Student: The target is a DUF507 domain-containing protein from unclassified Acidobacteriota: MALRREYVRFLSVKVAEELQKQEMIAVPEALDLAEQVFQVMDTEVNLEHRIDDEVRSLLNQYQDQMRQSGASYQEMFKLIKNKLVKERKLVL

The starting binder is a nanobody, numbered sequentially along its chain: QVQLQESGGGLVQPGGSLRLSCAASGSLSDLLLMGWYRQPPGKQREWVATILDNGNTNYADSVKGRFAISRDNAKNTVYLQMNDLKPEDTAVYYCNALSLSFISWGQGTQVTVSS

Here is the predicted structure of the unmutated complex.
Amino acid sequence: MALRREYVRFLSVKVAEELQKQEMIAVPEALDLAEQVFQVMDTEVNLEHRIDDEVRSLLNQYQDQMRQSGASYQEMFKLIKNKLVKERKLVL
Amino acid sequence: QVQLQESGGGLVQPGGSLRLSCAASGSLSDLLLMGWYRQPPGKQREWVATILDNGNTNYADSVKGRFAISRDNAKNTVYLQMNDLKPEDTAVYYCNALSLSFISWGQGTQVTVSS
């Protein structure tokens, strides 16, 4: 996890540096752009992990009902995840 | 919130059949599952059957092969077909719904299996 986030920041800096090299932006704008690119990329790369964490939180809330319903943890995980993805129109 | 309305209970002889209905209304988009529970006289409420939003079904061992749960999406109604009914199936049957944000219960419908 930390490795992925560090790599995303590395790529974001490289994108901004290349735009600066090609004289498409100035140095101060390159620093701001690198941070903006990082925020967008980090959000997208970590999106599935964030969704999975939310699903686990909901499963903890439903633990008693899930046990009573005959549905397995895995069935409920997939169901909740699919519902969240569809509701929020996500691409994972 | 989802509102649940049960119907179809009654008195039936052993070996007979009944179909329970549970009509759901309200905010249905985040619904995860619906199911049936029952409370026999003098006993705790027990799970009977569940239908997940993806169509998968699960049954308690005591009713497998005799009961079938189904859903009519056009009517937002879940059914419990009960065949080969036995005196031990006598109970108040409750419809239940679980969503991302809430749990709802119906008021219950009485099923009595007696000669």

Where do they meet?

Tutor: On a mostly helical surface of the target. Met76, Leu79, Ile80 and Leu84 form a hydrophobic patch, bordered by charged Glu75, Lys83 and Glu87. Beside it runs the stretch from Tyr62 to Ala71, including polar Gln65, Gln68 and Ser69. Every structure and binding outcome here comes from computation, with nothing measured.

Student: Each round is compared with the baseline, the best design so far. Are L32M in CDR1 and L52N in CDR2 harmful or helpful to the complex?

Tutor: Very harmful, by prediction. Binder Leu32 lies against target Met76, Leu79 and Ile80, and binder Leu52 against target Ala71, Glu75 and Leu79. Polar asparagine may cover that surface poorly, but the variant has no reliable pose, and the two effects can't be separated.

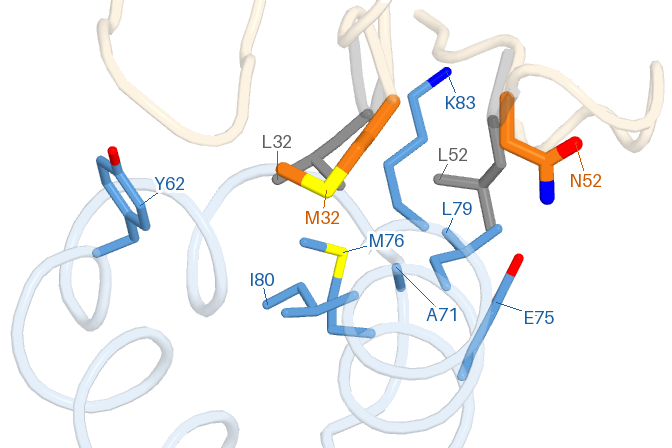
L32M and L52N near target Glu75, Met76, Leu79 and Ile80, with old side chains gray, new ones orange and target residues blue. In every panel, a dashed line is a polar contact in that particular model; the discussion ignores those that don't recur across predictions.

Student: Assume L32M comes with S101T in CDR3 instead. Is binding predicted to drop?

Tutor: Yes, it's predicted to drop. Binder Ser101 has a backbone hydrogen bond to target Tyr62, which a branched threonine might disturb. Flexible methionine might also fit the hydrophobic patch less snugly than leucine. With no dependable structure, either could be responsible.

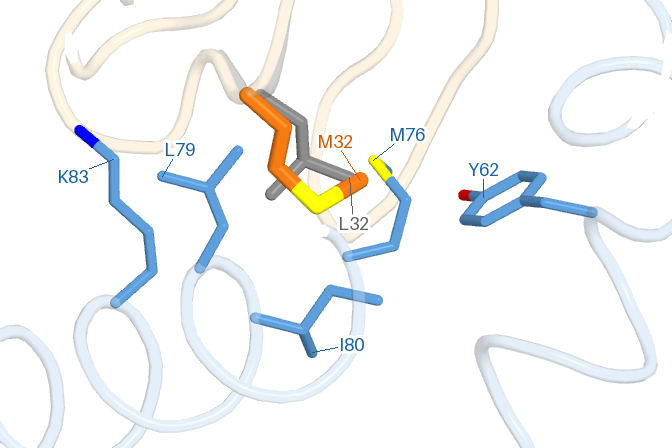
L32M beside target Met76, Leu79 and Ile80.

Student: Do S29Q in CDR1 and L98W in CDR3 impair binding?

Tutor: No, predicted binding is left intact. Binder Gln29 keeps serine's backbone hydrogen bond to target Lys83. Binder Trp98 extends beyond leucine's contact with target Tyr62 to Gln65, Met66 and Met76. However, binder Ser101 loses its hydrogen bond and binder Asp30 approaches like-charged target Glu87, so gains and losses may cancel. Neither replacement is kept.

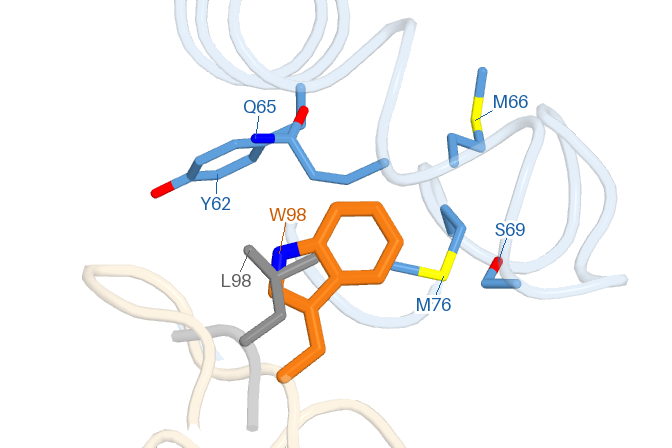
L98W among target Tyr62, Gln65, Met66 and Met76.

Student: What do L52Y and L100D, in CDR2 and CDR3, do to binding?

Tutor: They weaken predicted binding sharply. Binder Leu100 rests on target Ile80, Lys83 and Leu84, where aspartate would put a charge against mostly greasy surface. Tyrosine brings a rigid ring to position 52. Both are plausible costs, but no trustworthy pose emerges to distinguish them.

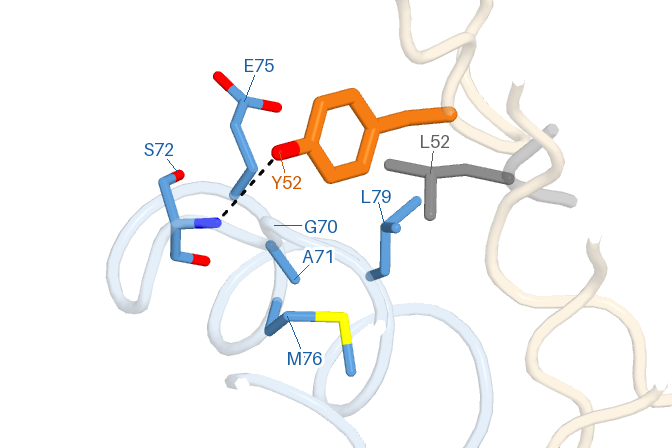
L52Y near target Ala71, Glu75, Met76 and Leu79.

Student: Would L33S in CDR1 and N58D in CDR2 hurt how this binder sticks?

Tutor: Yes, they're predicted to hurt badly. Binder Leu33 contacts target Met76, and binder Asn58 lies against target Gly70. Serine gives up hydrophobic bulk, while aspartate trades a hydrogen-bond donor for a negative charge. The variant can't be placed with confidence, so those are only possible causes.

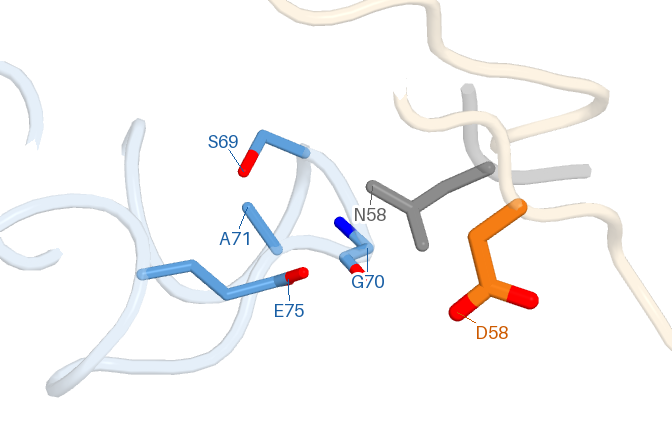
N58D near target Ser69, Gly70 and Ala71.

Student: What's the likely effect of S101Y and F102G in CDR3?

Tutor: Likely a gain in binding. Binder Tyr101 leans on target Glu87 and hydrogen-bonds to it. Binder Phe102 has no lasting target contact, whereas Gly102 takes over the backbone bond to target Tyr62 from position 101. Glycine may let the loop adjust as tyrosine reaches out, though the credit belongs to the pair. Both enter the baseline, despite binder Leu31 losing its backbone bond to target Lys83 and binder Asp30 nearing target Glu87.

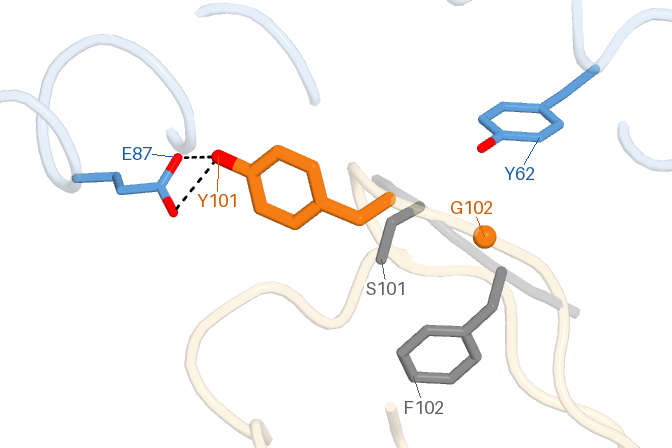
S101Y and F102G with target Tyr62 and Glu87.

Student: Is L52Y alone harmful or helpful?

Tutor: Strongly harmful in the prediction. Binder Leu52 now sits against target Ala71 and Glu75, and with tyrosine no convincing pose remains. This time the loss belongs to one replacement. I infer that a broad, rigid ring fits poorly where the target's loop meets its helix.

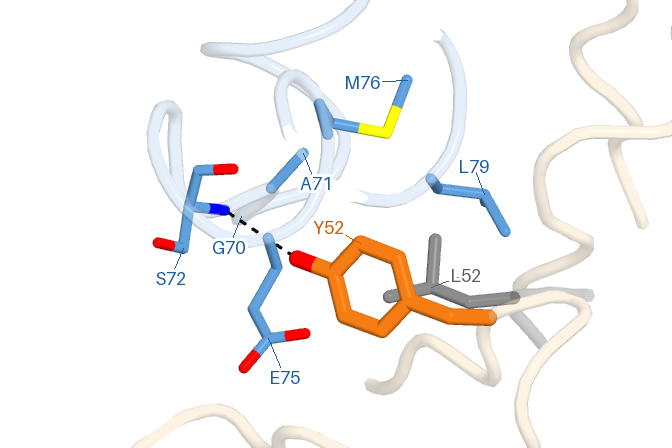
L52Y beside target Gly70, Ala71, Ser72 and Glu75.

Student: Assume L52F and D53I are introduced in CDR2. Is binding predicted to drop?

Tutor: Yes, steeply. Phenylalanine is another ring at position 52, and isoleucine cannot make binder Asp53's salt bridge to target Lys83. The result fits the idea of a ring being unwelcome even without its hydroxyl, but the pose is unresolved and Ile53 could contribute.

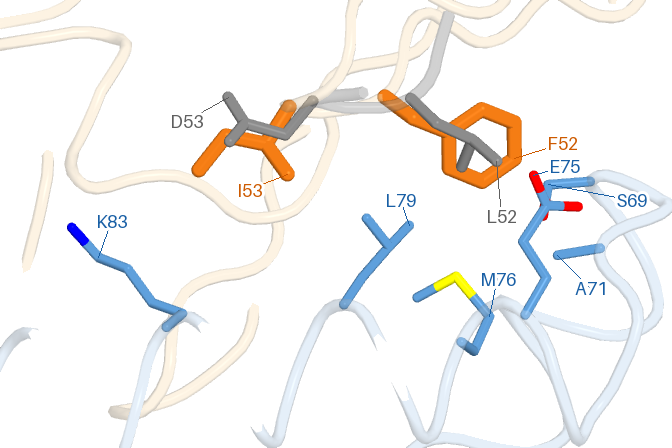
L52F and D53I near target Ala71, Glu75, Leu79 and Lys83.

Student: Does L31F in CDR1 impair binding?

Tutor: No, binding is expected to stay intact. Binder Leu31 only grazes target Lys83, and so does phenylalanine, so the larger side chain finds little to grip. Binder Asp30 is no longer close to target Glu87, without evident benefit. The baseline keeps leucine.

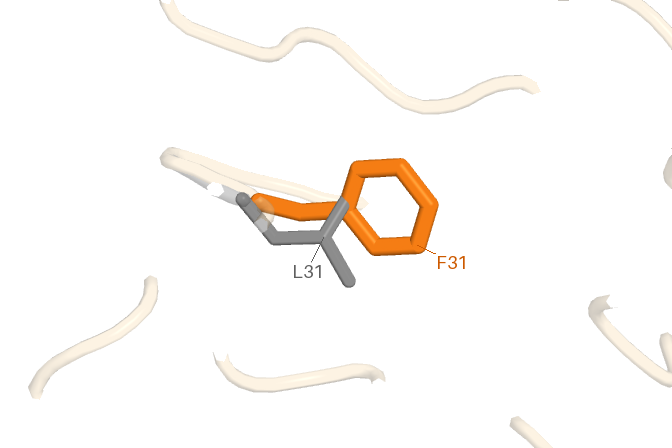
L31F, with no target residue close enough to be drawn.

Student: What does N56R in CDR2 do to binding?

Tutor: It strengthens predicted binding and is carried forward. Binder Asn56 hydrogen-bonds to target Glu75, while arginine forms a salt bridge there and lies against target Ala71. Its length and positive charge seem well suited to that acid. Meanwhile binder Leu52 shifts from target Ala71 and Glu75 to Met76, binder Asn58 bonds to the backbone of target Gln68, and binder Leu31 regains its bond to target Lys83. Binder Gly102 lets go of target Tyr62.

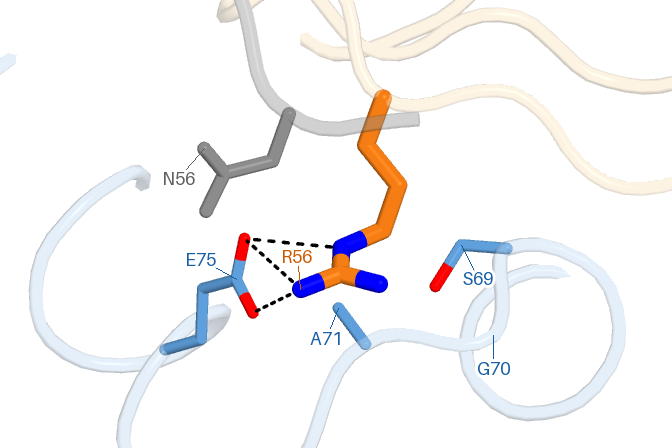
N56R with target Ala71 and Glu75.

Student: Would D30T in CDR1 and I103Q in CDR3 hurt?

Tutor: No, they should help, according to the prediction. Binder Asp30 only brushes target Lys83 and Glu87, while neutral threonine settles against Glu87. Binder Ile103 touches target Tyr62 and Gln65; glutamine keeps the first contact and hydrogen-bonds to Gln65. Binder Asn96 and Leu98 also engage that target glutamine, although binder Tyr101 loses its bond to target Glu87. Removing an acid near an acid and adding a polar partner could each help. Both join the baseline.

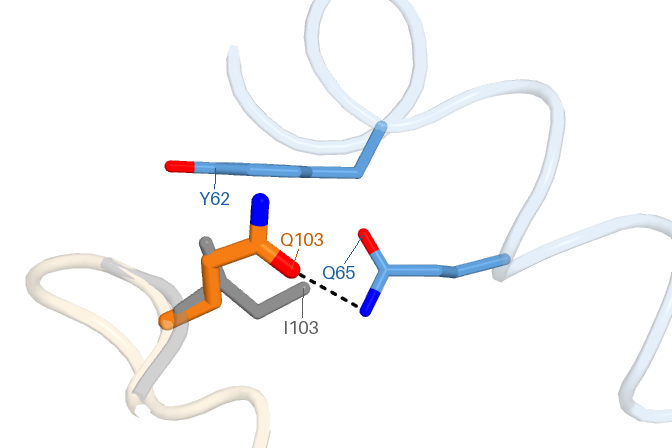
I103Q with target Tyr62 and Gln65.

Student: What's the likely effect of L31I in CDR1 with S99T in CDR3?

Tutor: Likely no real change, so neither is kept. Binder Ile31 holds target Lys83 through its backbone, as leucine does, which may be why the side chain matters little. Binder Ser99 has no stable contact, and threonine just skims target Leu58. Binder Asn54's bond to target Glu75 disappears without apparent cost.

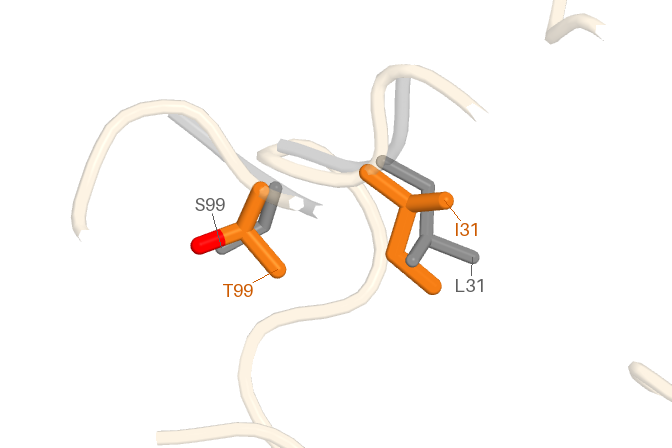
L31I and S99T, with no target residue near enough to appear.

Student: Are L52I and N58D, both in CDR2, harmful or helpful?

Tutor: Harmful, the prediction says. Binder Ile52 keeps leucine's contacts with target Ser69 and Met76. Binder Asp58 stays against target Ser69 and Gly70 but loses asparagine's hydrogen bond to the Gln68 backbone. That suggests a need for the amide, since aspartate can't donate to a backbone carbonyl. Still, binder Leu32 and Asn54 also slip off target Leu79, and isoleucine may share the blame.

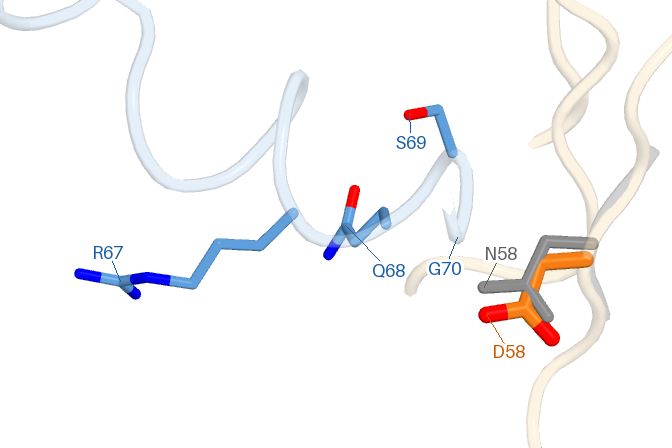
N58D beside target Gln68, Ser69 and Gly70.

Student: Assume L31I is paired with D53A in CDR2. Is binding predicted to drop?

Tutor: No, it's predicted to stay level. Binder Ile31 loses the backbone bond to target Lys83, and binder Ala53 gives up aspartate's salt bridge to that lysine, keeping only faint contact with it and target Leu79. That bridge appears dispensable here, perhaps because water competes well for exposed charges. The baseline stands.

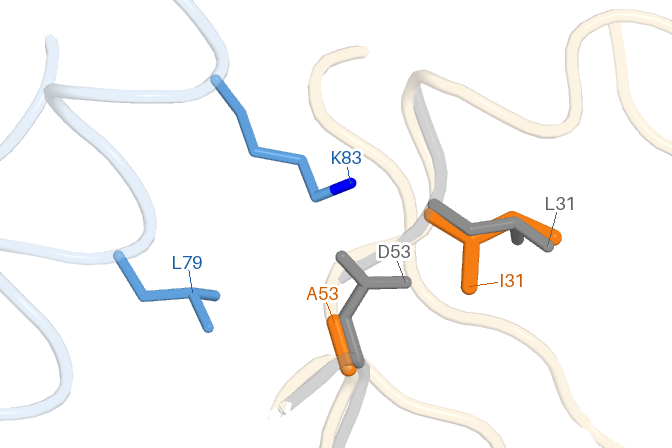
D53A and L31I with target Leu79 and Lys83.

Student: Do T30S in CDR1 and L52R in CDR2 impair binding?

Tutor: No, predicted binding is preserved. Binder Ser30 has less contact with target Glu87 than threonine does. Binder Arg52 keeps target Ser69, trades Met76 for Ala71 and forms a salt bridge with Glu75, while binder Leu33 picks up Met76. Binder Asp53 and Asn54 lose their bonds to target Lys83 and Glu75. Length alone therefore seems no obstacle at position 52, where a flexible chain may bend in ways a ring cannot. Neither replacement is adopted.

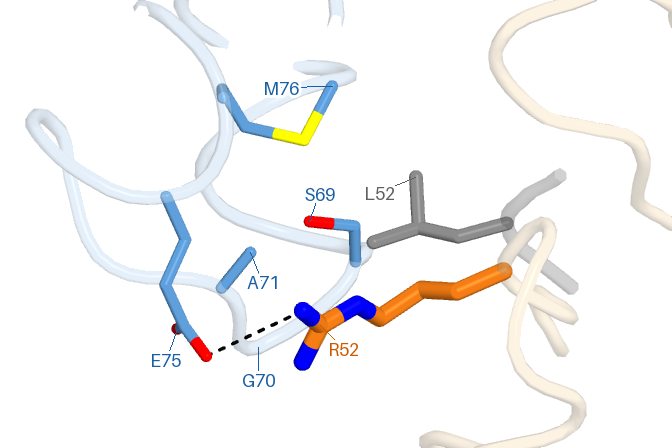
L52R near target Ser69, Ala71, Glu75 and Met76.

Student: What does S99T alone do to binding?

Tutor: Nothing notable; predicted binding holds steady. Where binder Ser99 makes no consistent contact, threonine again just reaches target Leu58. The extra methyl group seems too peripheral to matter, and serine stays.

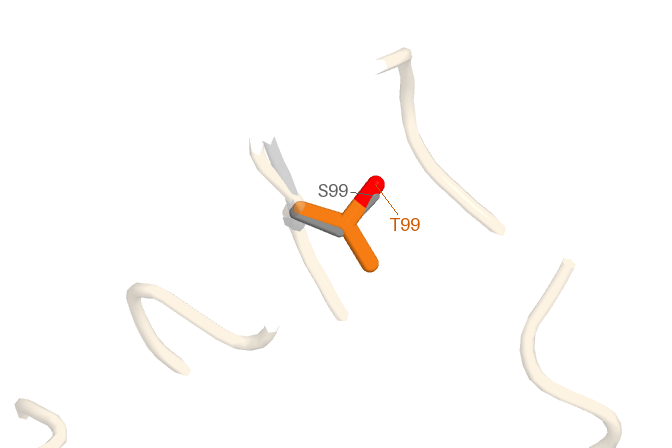
S99T, with no target residue within drawing range.

Student: Which design comes out best, and what does this target want?

Tutor: The one carrying D30T, N56R, S101Y, F102G and I103Q: QVQLQESGGGLVQPGGSLRLSCAASGSLSTLLLMGWYRQPPGKQREWVATILDNGRTNYADSVKGRFAISRDNAKNTVYLQMNDLKPEDTAVYYCNALSLYGQSWGQGTQVTVSS

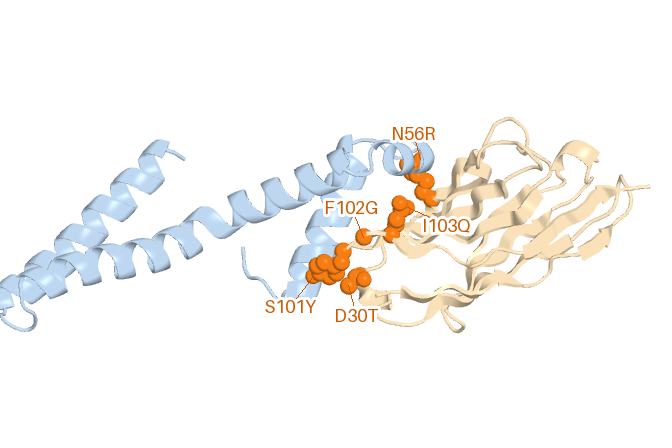
The whole final complex, with the target pale blue, the binder pale orange and side chains that differ from the start as orange spheres.

Its predicted binding is far better than the starting design's, though the modelled interface is only moderately certain.

The predictions favor leucines at binder positions 32, 52 and 100, covering the target's hydrophobic patch from Met76 to Leu84. Around them, they favor arginine at 56 for target Glu75, the one gain traced to a single replacement, and asparagine at 58 for the backbone of target Gln68. Two pairs also help: tyrosine at 101 against target Glu87 with glycine at 102, and neutral threonine at 30 with glutamine at 103 for target Gln65. Binder positions 29, 31, 98 and 99 tolerate the replacements tried, and 53 accepts alanine.

The clearest thing to avoid is an aromatic ring at binder position 52. The predictions also lean against asparagine there, aspartate at 58 or 100, methionine at 32 and serine at 33, though each of those appears only alongside another replacement.